Edits to a minibinder against a mycobacterial TetR family regulator

Target, a TetR family transcriptional regulator from Mycobacterium (possibly a single domain): MADLVAASGASIGSIYHHFGGKTELFLAMFEQMANAVDRRIEKTMREAGDGADPRRIFELHVRAYLAAMWENRRLARVLTSEDTPPGFEAARRGRMQAAFRHWMAVLELDRSVRGQLLRRVLVATIAESSLMVAECEDPDDVPAITDAAVEWIDRIIG

Starting binder, 66 residues: SDEANEHVKEVAQEVLDDLKELFESGELEDEILKADLTEFREHLEVVVFPEAEEWMAEVDEMLAEL

Folding the sequences together gives this model.
Amino acid sequence: MADLVAASGASIGSIYHHFGGKTELFLAMFEQMANAVDRRIEKTMREAGDGADPRRIFELHVRAYLAAMWENRRLARVLTSEDTPPGFEAARRGRMQAAFRHWMAVLELDRSVRGQLLRRVLVATIAESSLMVAECEDPDDVPAITDAAVEWIDRIIG
Amino acid sequence: SDEANEHVKEVAQEVLDDLKELFESGELEDEILKADLTEFREHLEVVVFPEAEEWMAEVDEMLAEL
Repeated sequence: MADLVAASGASIGSIYHHFGGKTELFLAMFEQMANAVDRRIEKTMREAGDGADPRRIFELHVRAYLAAMWENRRLARVLTSEDTPPGFEAARRGRMQAAFRHWMAVLELDRSVRGQLLRRVLVATIAESSLMVAECEDPDDVPAITDAAVEWIDRIIG
Repeated sequence: SDEANEHVKEVAQEVLDDLKELFESGELEDEILKADLTEFREHLEVVVFPEAEEWMAEVDEMLAEL
């Protein structure tokens, strides 16, 4: 073990990187972010009340998600940075895509090739919008991005 | 919510304890330990639990001695 470490030429004596401390912290931070998203969704759905139609339900999830990304933007920037532990970016992206697909299930999009493409376009739109929101310097840009994303999603669904 | 905040705190506490042990033992080269402490401090800045500020100060004390 020690010989393999020395042969790699990298410093592997560090606790933060070597024994999974950074990876565990990033996973814990991601869970913290996911809980913040969930709390924002709960708040948004509670304020909207009962009986919303599927398009409105999906819209409210998107709005709540983008609001959570803005509110927690410092954490979001760390989780999406280029300096994340090995494998973390793929895991984070996969779980976020699964969450987006879960939210859009209410729309009951068809399973044709066209419907498959639509799902990918919606996922990409939400993901890219969230990255832009997290990086905003002017807080007035946040509602502009959010309203545009919701408008385009609505037009794309038809 | 509170459970997620306690989990991130528990993980961060373990990292801090390990870094303190390395600081006291002198096992790591100072530049390697300094890099680890600096990066951990940056991550403490973004987590949500009340002890984070106190722990950043502990990290700063160690950095000042390196």

The site was mostly helical. Binder helix 1 lay along target Y16, G21, E24, L25, A28, Q32 and N35. Helix 2 ran from target S14, past the Y16 ring, to target R74, L75 and V78, and the following loop met target M29 and Q32. All structures and binding effects reported here were computed, and none was measured.

Each candidate was made from, and compared with, the best design so far, called the reference. Residues belong to the binder unless marked as the target's.

(1) Introduced into the starting binder, A4→P, H7→G, V11→D and V48→D gave a compromised predicted affinity. The candidate could not be placed reliably and was dropped. In helix 1, A4 had touched target N35, H7 target A28, and V11 target E24, L25 and A28, while loop residue V48 had met target Q32. Proline and glycine can destabilize a helix, and D11 would bring a carboxylate to a largely nonpolar patch beside an acidic residue. Any of these could have contributed.

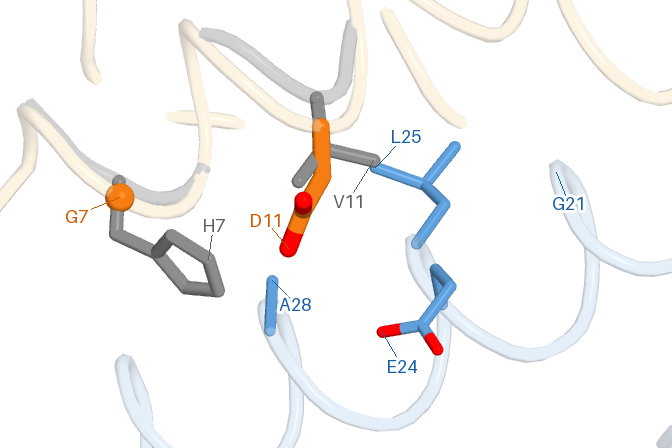
V11→D and H7→G near target G21, E24, L25 and A28, with old side chains gray, new ones orange and target residues blue. Only one of the repeated predictions is pictured each time, with dashes for its possible hydrogen bonds; the text counts only contacts that most of the models share.

(2) Introduced into the reference, N5→S, D36→M and V46→G produced a loss in predicted binding and were discarded. No dependable binding mode emerged. N5 had hydrogen-bonded to target Q32, and D36 in helix 2 to target S14. Serine is shorter than asparagine, methionine is a poor hydrogen-bond partner, and glycine lacks the side chain that V46 had rested against target R74, L75 and V78, so several separate holds may have weakened together.

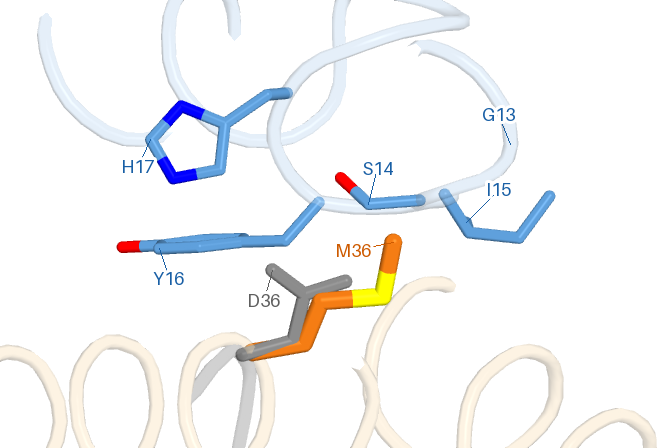
D36→M, overlaid on the earlier design's pose, beside target G13, S14, I15, Y16 and H17.

(3) L22→K, L28→Y and D36→Q seemed, in the prediction, to hurt binding. The candidate's placement was uncertain, and the reference stood. L22 in helix 1 had lain against target I15, an unpromising neighbor for a charge, and loop residue L28 had grazed target G13. Glutamine can hydrogen-bond, but is longer than aspartate and uncharged, which may have suited target S14 less well.

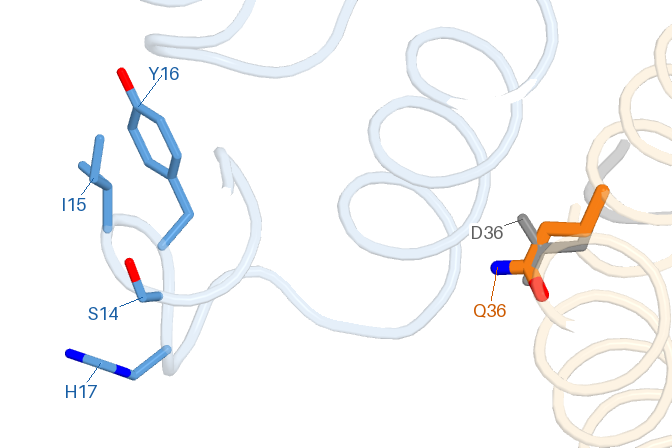
D36→Q beside target S14, I15, Y16 and H17.

(4) Relative to the reference, H7→F, H43→M and E45→W made a poorer predicted binder, with no trustworthy pose, and were not kept. H43 in helix 2 had contacted target Y16 and F26 and hydrogen-bonded to the tyrosine, a bond that methionine would be unlikely to replace. The other edits added aromatic bulk where H7 had met target A28 and where E45 had formed a backbone-mediated hydrogen bond with target R74.

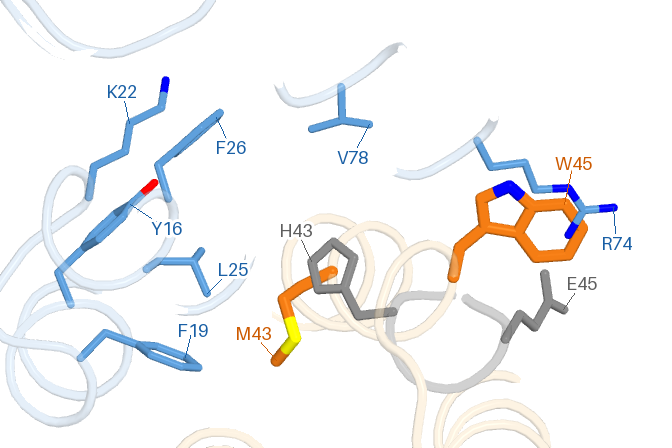
H43→M and E45→W among target Y16, F19, K22, L25, F26, R74 and V78.

(5) Following N5→Q, D18→V and E45→W, the modelled complex was less stable. Its geometry was unresolved, and the edits were rejected. The longer glutamine may have misplaced the amide that bonded to target Q32, while D18 in helix 1 had only brushed target I15. Tryptophan again replaced an acid beside target R74, but it was never tested alone.

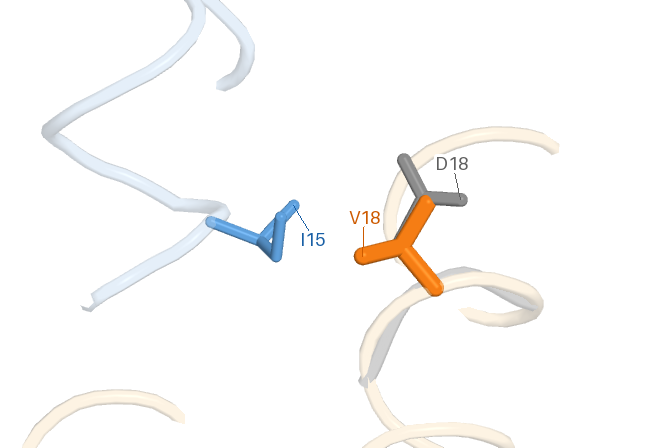
D18→V near target I15, overlaid on the earlier design's pose.

(6) In the presence of L19→F and E29→P, predicted binding appeared enhanced, and this candidate became the reference. Neither original residue had engaged the target consistently. F19 in helix 1 now reached target Y16, and P29 in the first loop met target I12. L28 also gained contact with target I15, and H43 with target K22. Added nonpolar contact and a stiffer loop were both plausible causes, and the edits could not be separated.

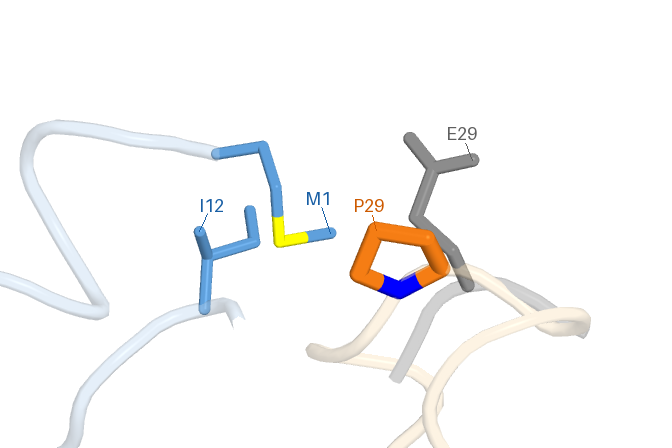
E29→P with target M1 and I12.

(7) Introduced into the binder, E3→P and L22→A gave an improved predicted affinity and were carried forward. P3 made no lasting contact, and A22 retained only a marginal one with target I15, so the leucine was evidently dispensable. Nearer the N terminus, D2 gained a salt bridge with target R39, and A4 reached target Q32. Proline is well tolerated at the start of a helix and may have helped position this end.

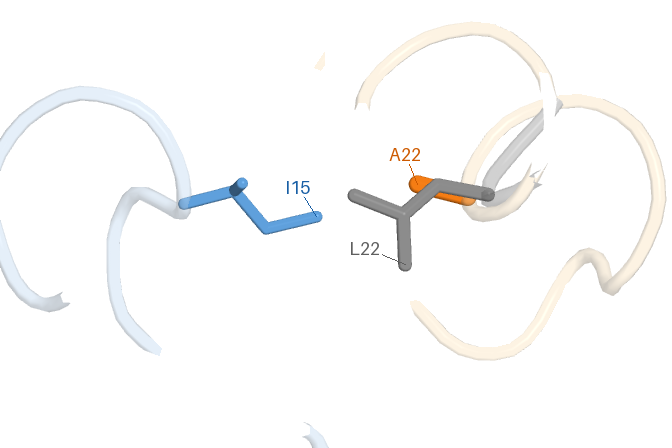
L22→A beside target I15.

(8) Introduced into the reference, A4→V, A12→I and F40→K produced a large loss in predicted binding and were discarded. No reliable complex was obtained. A4 had fitted against target E31, Q32 and N35, and A12 had skimmed target L25, so branched side chains may have crowded helix 1. In helix 2, lysine put a charge where the F40 ring had covered target Y16 and L25, probably a poor exchange.

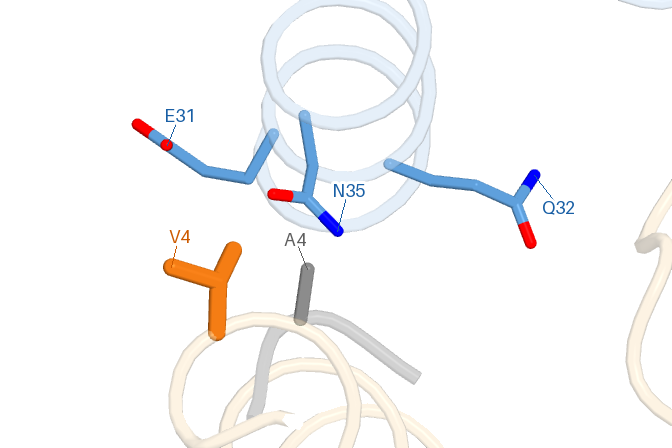
A4→V beside target E31, Q32 and N35.

(9) E39→R, F40→V and H43→L seemed to hurt predicted binding severely. The binder could not be positioned with confidence, and the reference stood. All three helix 2 residues had touched target Y16. E39 had also hydrogen-bonded to target H17 and formed a salt bridge with target K22. Arginine would be expected to repel that lysine, although it might suit nearby target D83. Valine offered less surface than F40, and leucine could not make the hydrogen bond from H43 to target Y16.

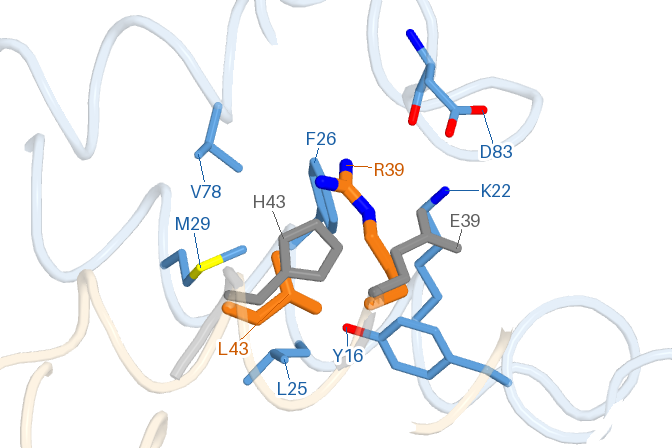
E39→R and H43→L, overlaid on the earlier design's pose, with target Y16, K22, L25, F26, M29, V78 and D83.

(10) Relative to the reference, Q13→K, E21→S and W55→F made a better predicted binder, which replaced it. Positions 13 and 21 in helix 1 and position 55 in helix 3 had no persistent target contact before or after. The only change noted was that D18 lost contact with target M1, so the interface did not explain the gain.

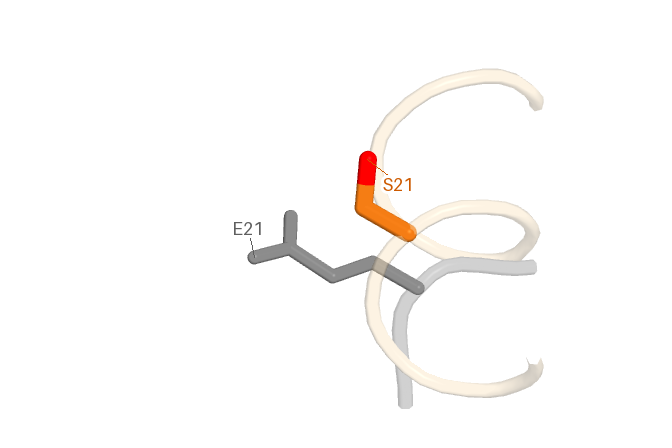
E21→S, with no target residue close enough to draw.

(11) Following A12→R, V15→L and E45→M, the modelled complex was far less stable. It had no well-defined pose, and the edits were rejected. In helix 1, A12 had lain just within reach of target L25, and V15 against target Y16 and G21. Glycine permits a close approach, so larger residues may not have fitted here. Methionine also removed the salt bridge that E45 formed with target R74 in this reference.

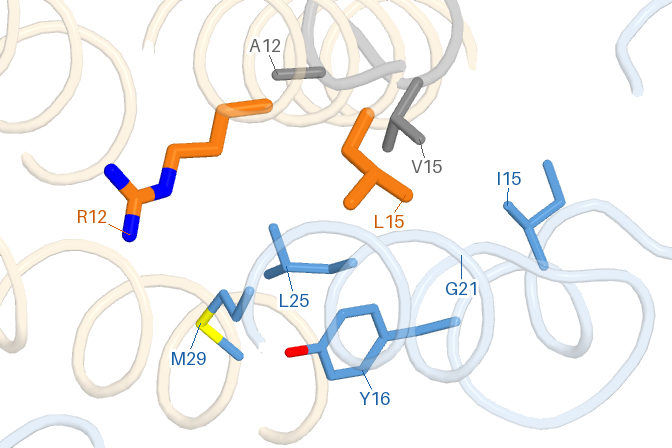
V15→L and A12→R near target I15, Y16, G21, L25 and M29.

(12) In the presence of F23→V, K34→R and A57→G, predicted binding appeared essentially unaffected, and the reference was retained. The positions lay in helices 1, 2 and 3, respectively. Neither the old nor the new side chains held any regular contact with the target, consistent with the neutral result.

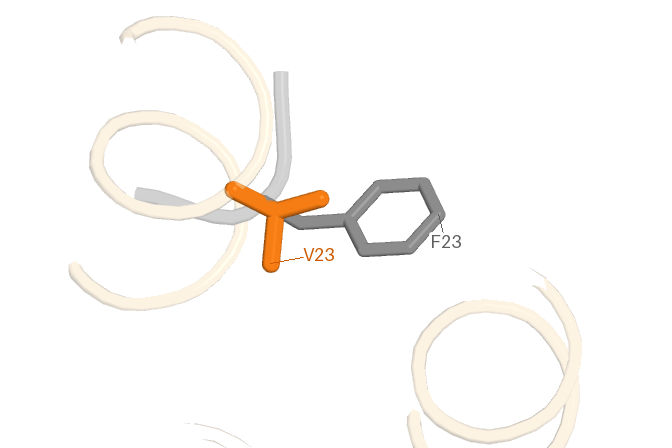
F23→V, with no target residue in drawing range.

(13) Introduced into the binder, A57→G and E65→Q gave a roughly conserved predicted affinity and were not adopted at this step. Both lay in helix 3, off the interface before and after. Glycine usually costs some helix stability, but no penalty was apparent for this pair.

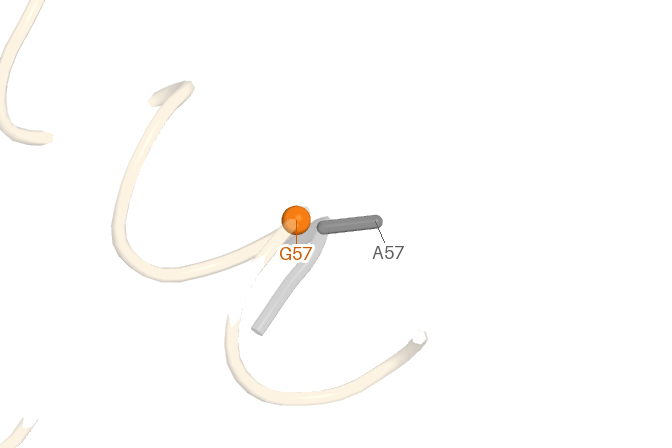
A57→G, with no target residue near enough to show.

(14) Introduced into the reference, K34→R, A52→K, A57→G and E65→Q produced a gain in predicted binding, and all were carried forward. None engaged the target directly, but contacts returned between A4 and target N35, V11 and target A28, and D36 and target S14. This suggested an indirect effect on how the binder sat. Only A52→K, in helix 3, had been absent from the two neutral candidates, but the combination was also new, so lysine could not be credited alone.

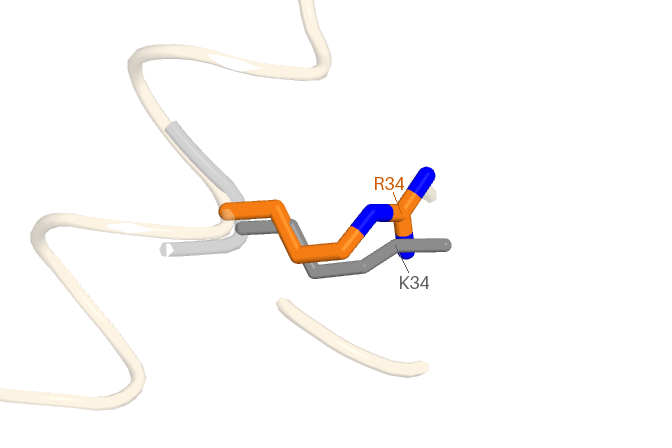
K34→R, with no target residue close enough to include.

(15) D2→N, D36→L, E39→Q and V46→F seemed to hurt predicted binding badly and were dropped. N2 lost the salt bridge with target R39. L36 kept contact with target Y16 but lost the hydrogen bonds to target S14 and to the backbone of target I15 and Y16. Q39 bonded to target D83 in place of target H17 and K22. F46 added contact with target M29, and F19 met the target's own F19, but the binder shifted and helix 1 lost contacts at A4, V11 and V15. The new contacts apparently did not offset these losses.

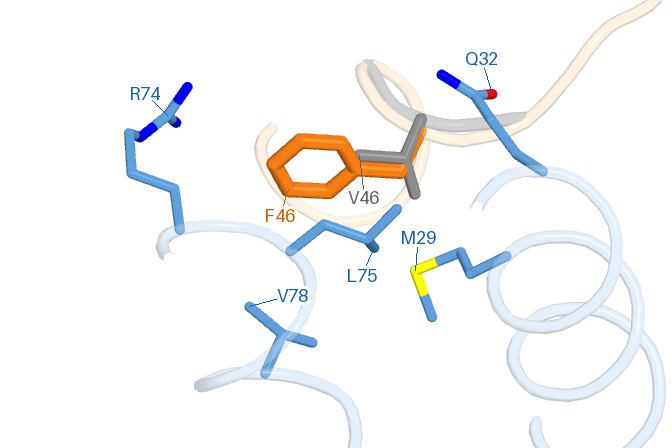
V46→F with target M29, Q32, R74, L75 and V78, the old binder overlaid on the new pose.

(16) Relative to the reference, F40→L and V46→I made a much poorer predicted binder and were not kept, although both edits were conservative. L40 still touched target Y16 but no longer target L25, whereas I46 retained valine's partners, target R74, L75 and V78. The lost contact pointed toward position 40, although strain from the extra carbon at 46 could not be excluded.

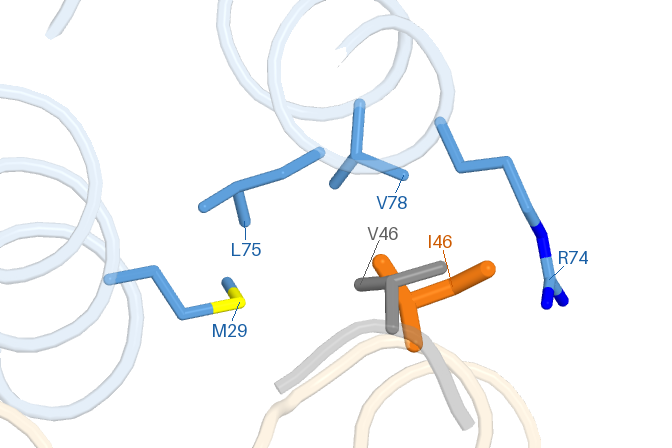
V46→I against target M29, R74, L75 and V78.

(17) Following E14→P, E39→M and F40→W, the modelled complex was much less stable, and the reference stood. P14 removed an acid near target E24 but placed proline in the middle of helix 1. M39 lost the bonds to target H17 and K22. W40, although larger than phenylalanine, kept only target Y16 and lost target L25. A35 gained contact with target I12, and D36 with target G13 and the target S14 backbone, while A4, V11 and V15 lost contacts. Helix 1 had probably become less well seated.

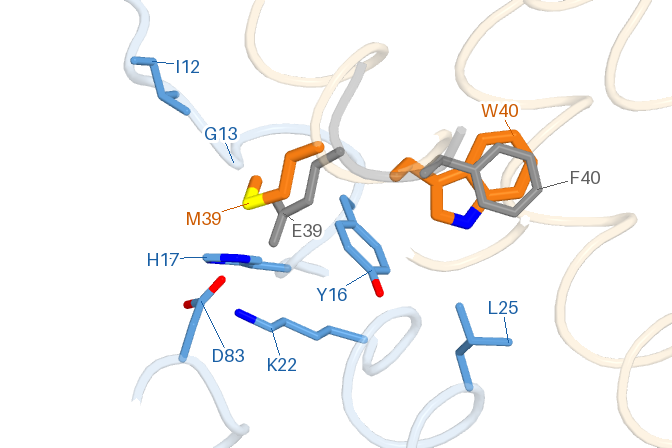
E39→M and F40→W among target I12, G13, Y16, H17, K22, L25 and D83.

(18) In the presence of F23→V and E24→N, predicted binding appeared about the same, and the reference was retained. Both positions, late in helix 1, stayed out of sustained contact with the target. As in candidate 12, the aromatic ring at 23 seemed unnecessary for the interface.

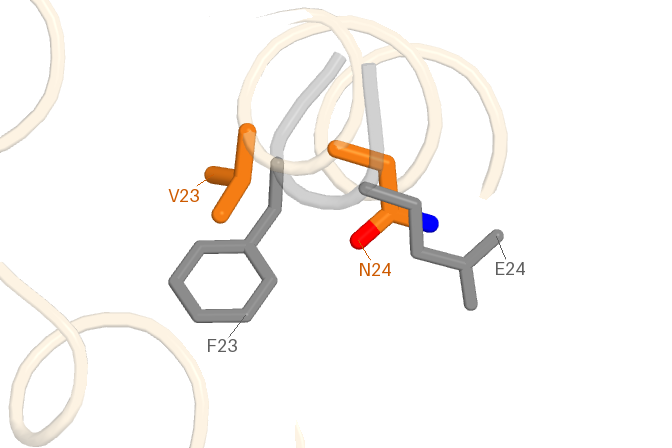
F23→V and E24→N, with no target residue close enough to draw.

(19) Introduced into the binder, K9→R, E10→D and V48→R gave an improved predicted affinity and were adopted. The two helix 1 edits preserved charge and made no stable target contact. In the loop, R48 kept the backbone hydrogen bond with target Q32 that valine had made. The added positive charge might have suited acidic target residues such as E71, but no new salt bridge was seen, and the gain remained unexplained.

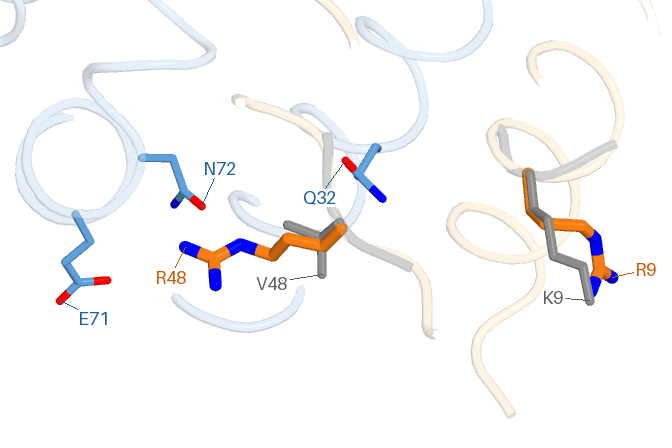
V48→R and K9→R with target Q32, E71 and N72.

Candidate 19 was the best design overall, combining the edits of candidates 6, 7, 10, 14 and 19. Its interface was modelled with confidence, and its predicted binding was far better than that of the starting binder.

Final binder: SDPANEHVRDVAKEVLDDFKSAFESGELPDEILRADLTEFREHLEVVRFPEKEEFMGEVDEMLAQL

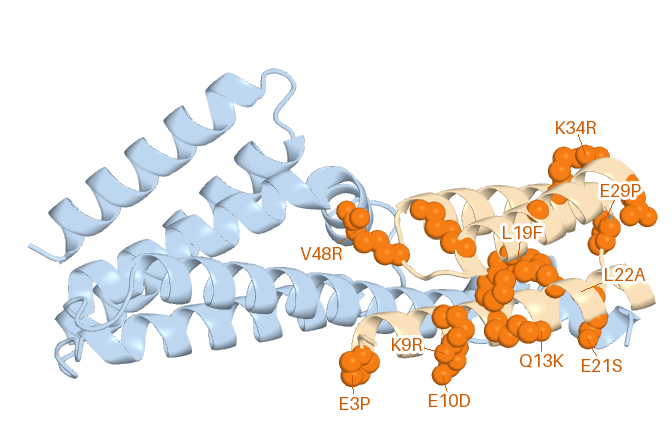
The whole final complex, with the target pale blue, the binder pale orange and side chains that differ from the start as orange spheres.

The predictions favored a binder that surrounded target Y16 with V15, F19, D36, E39, F40 and H43. Phenylalanine at 40 spanned target Y16 and L25, and every candidate that replaced it fared much worse. The preferred polar groups were a short acid at 36 for target S14 and the adjoining backbone, glutamate at 39 for target H17 and K22, and histidine at 43 for target Y16. Acids at 2 and 45 paired with target R39 and R74, and N5 supplied an amide for target Q32. Compact nonpolar residues suited positions 4, 8, 11, 12 and 15 along helix 1, as did valine at 46 against target R74, L75 and V78 and at 47 against target M29.

Because edits always came in groups, these preferences were inferences. The predictions argued against enlarging the closely fitted residues, removing or reversing the paired acids, placing charge on the nonpolar patch around target L25, and putting proline inside helix 1. They favored keeping the central contacts intact and varying the loops, the start of helix 1 and positions at or beyond the edge of the interface.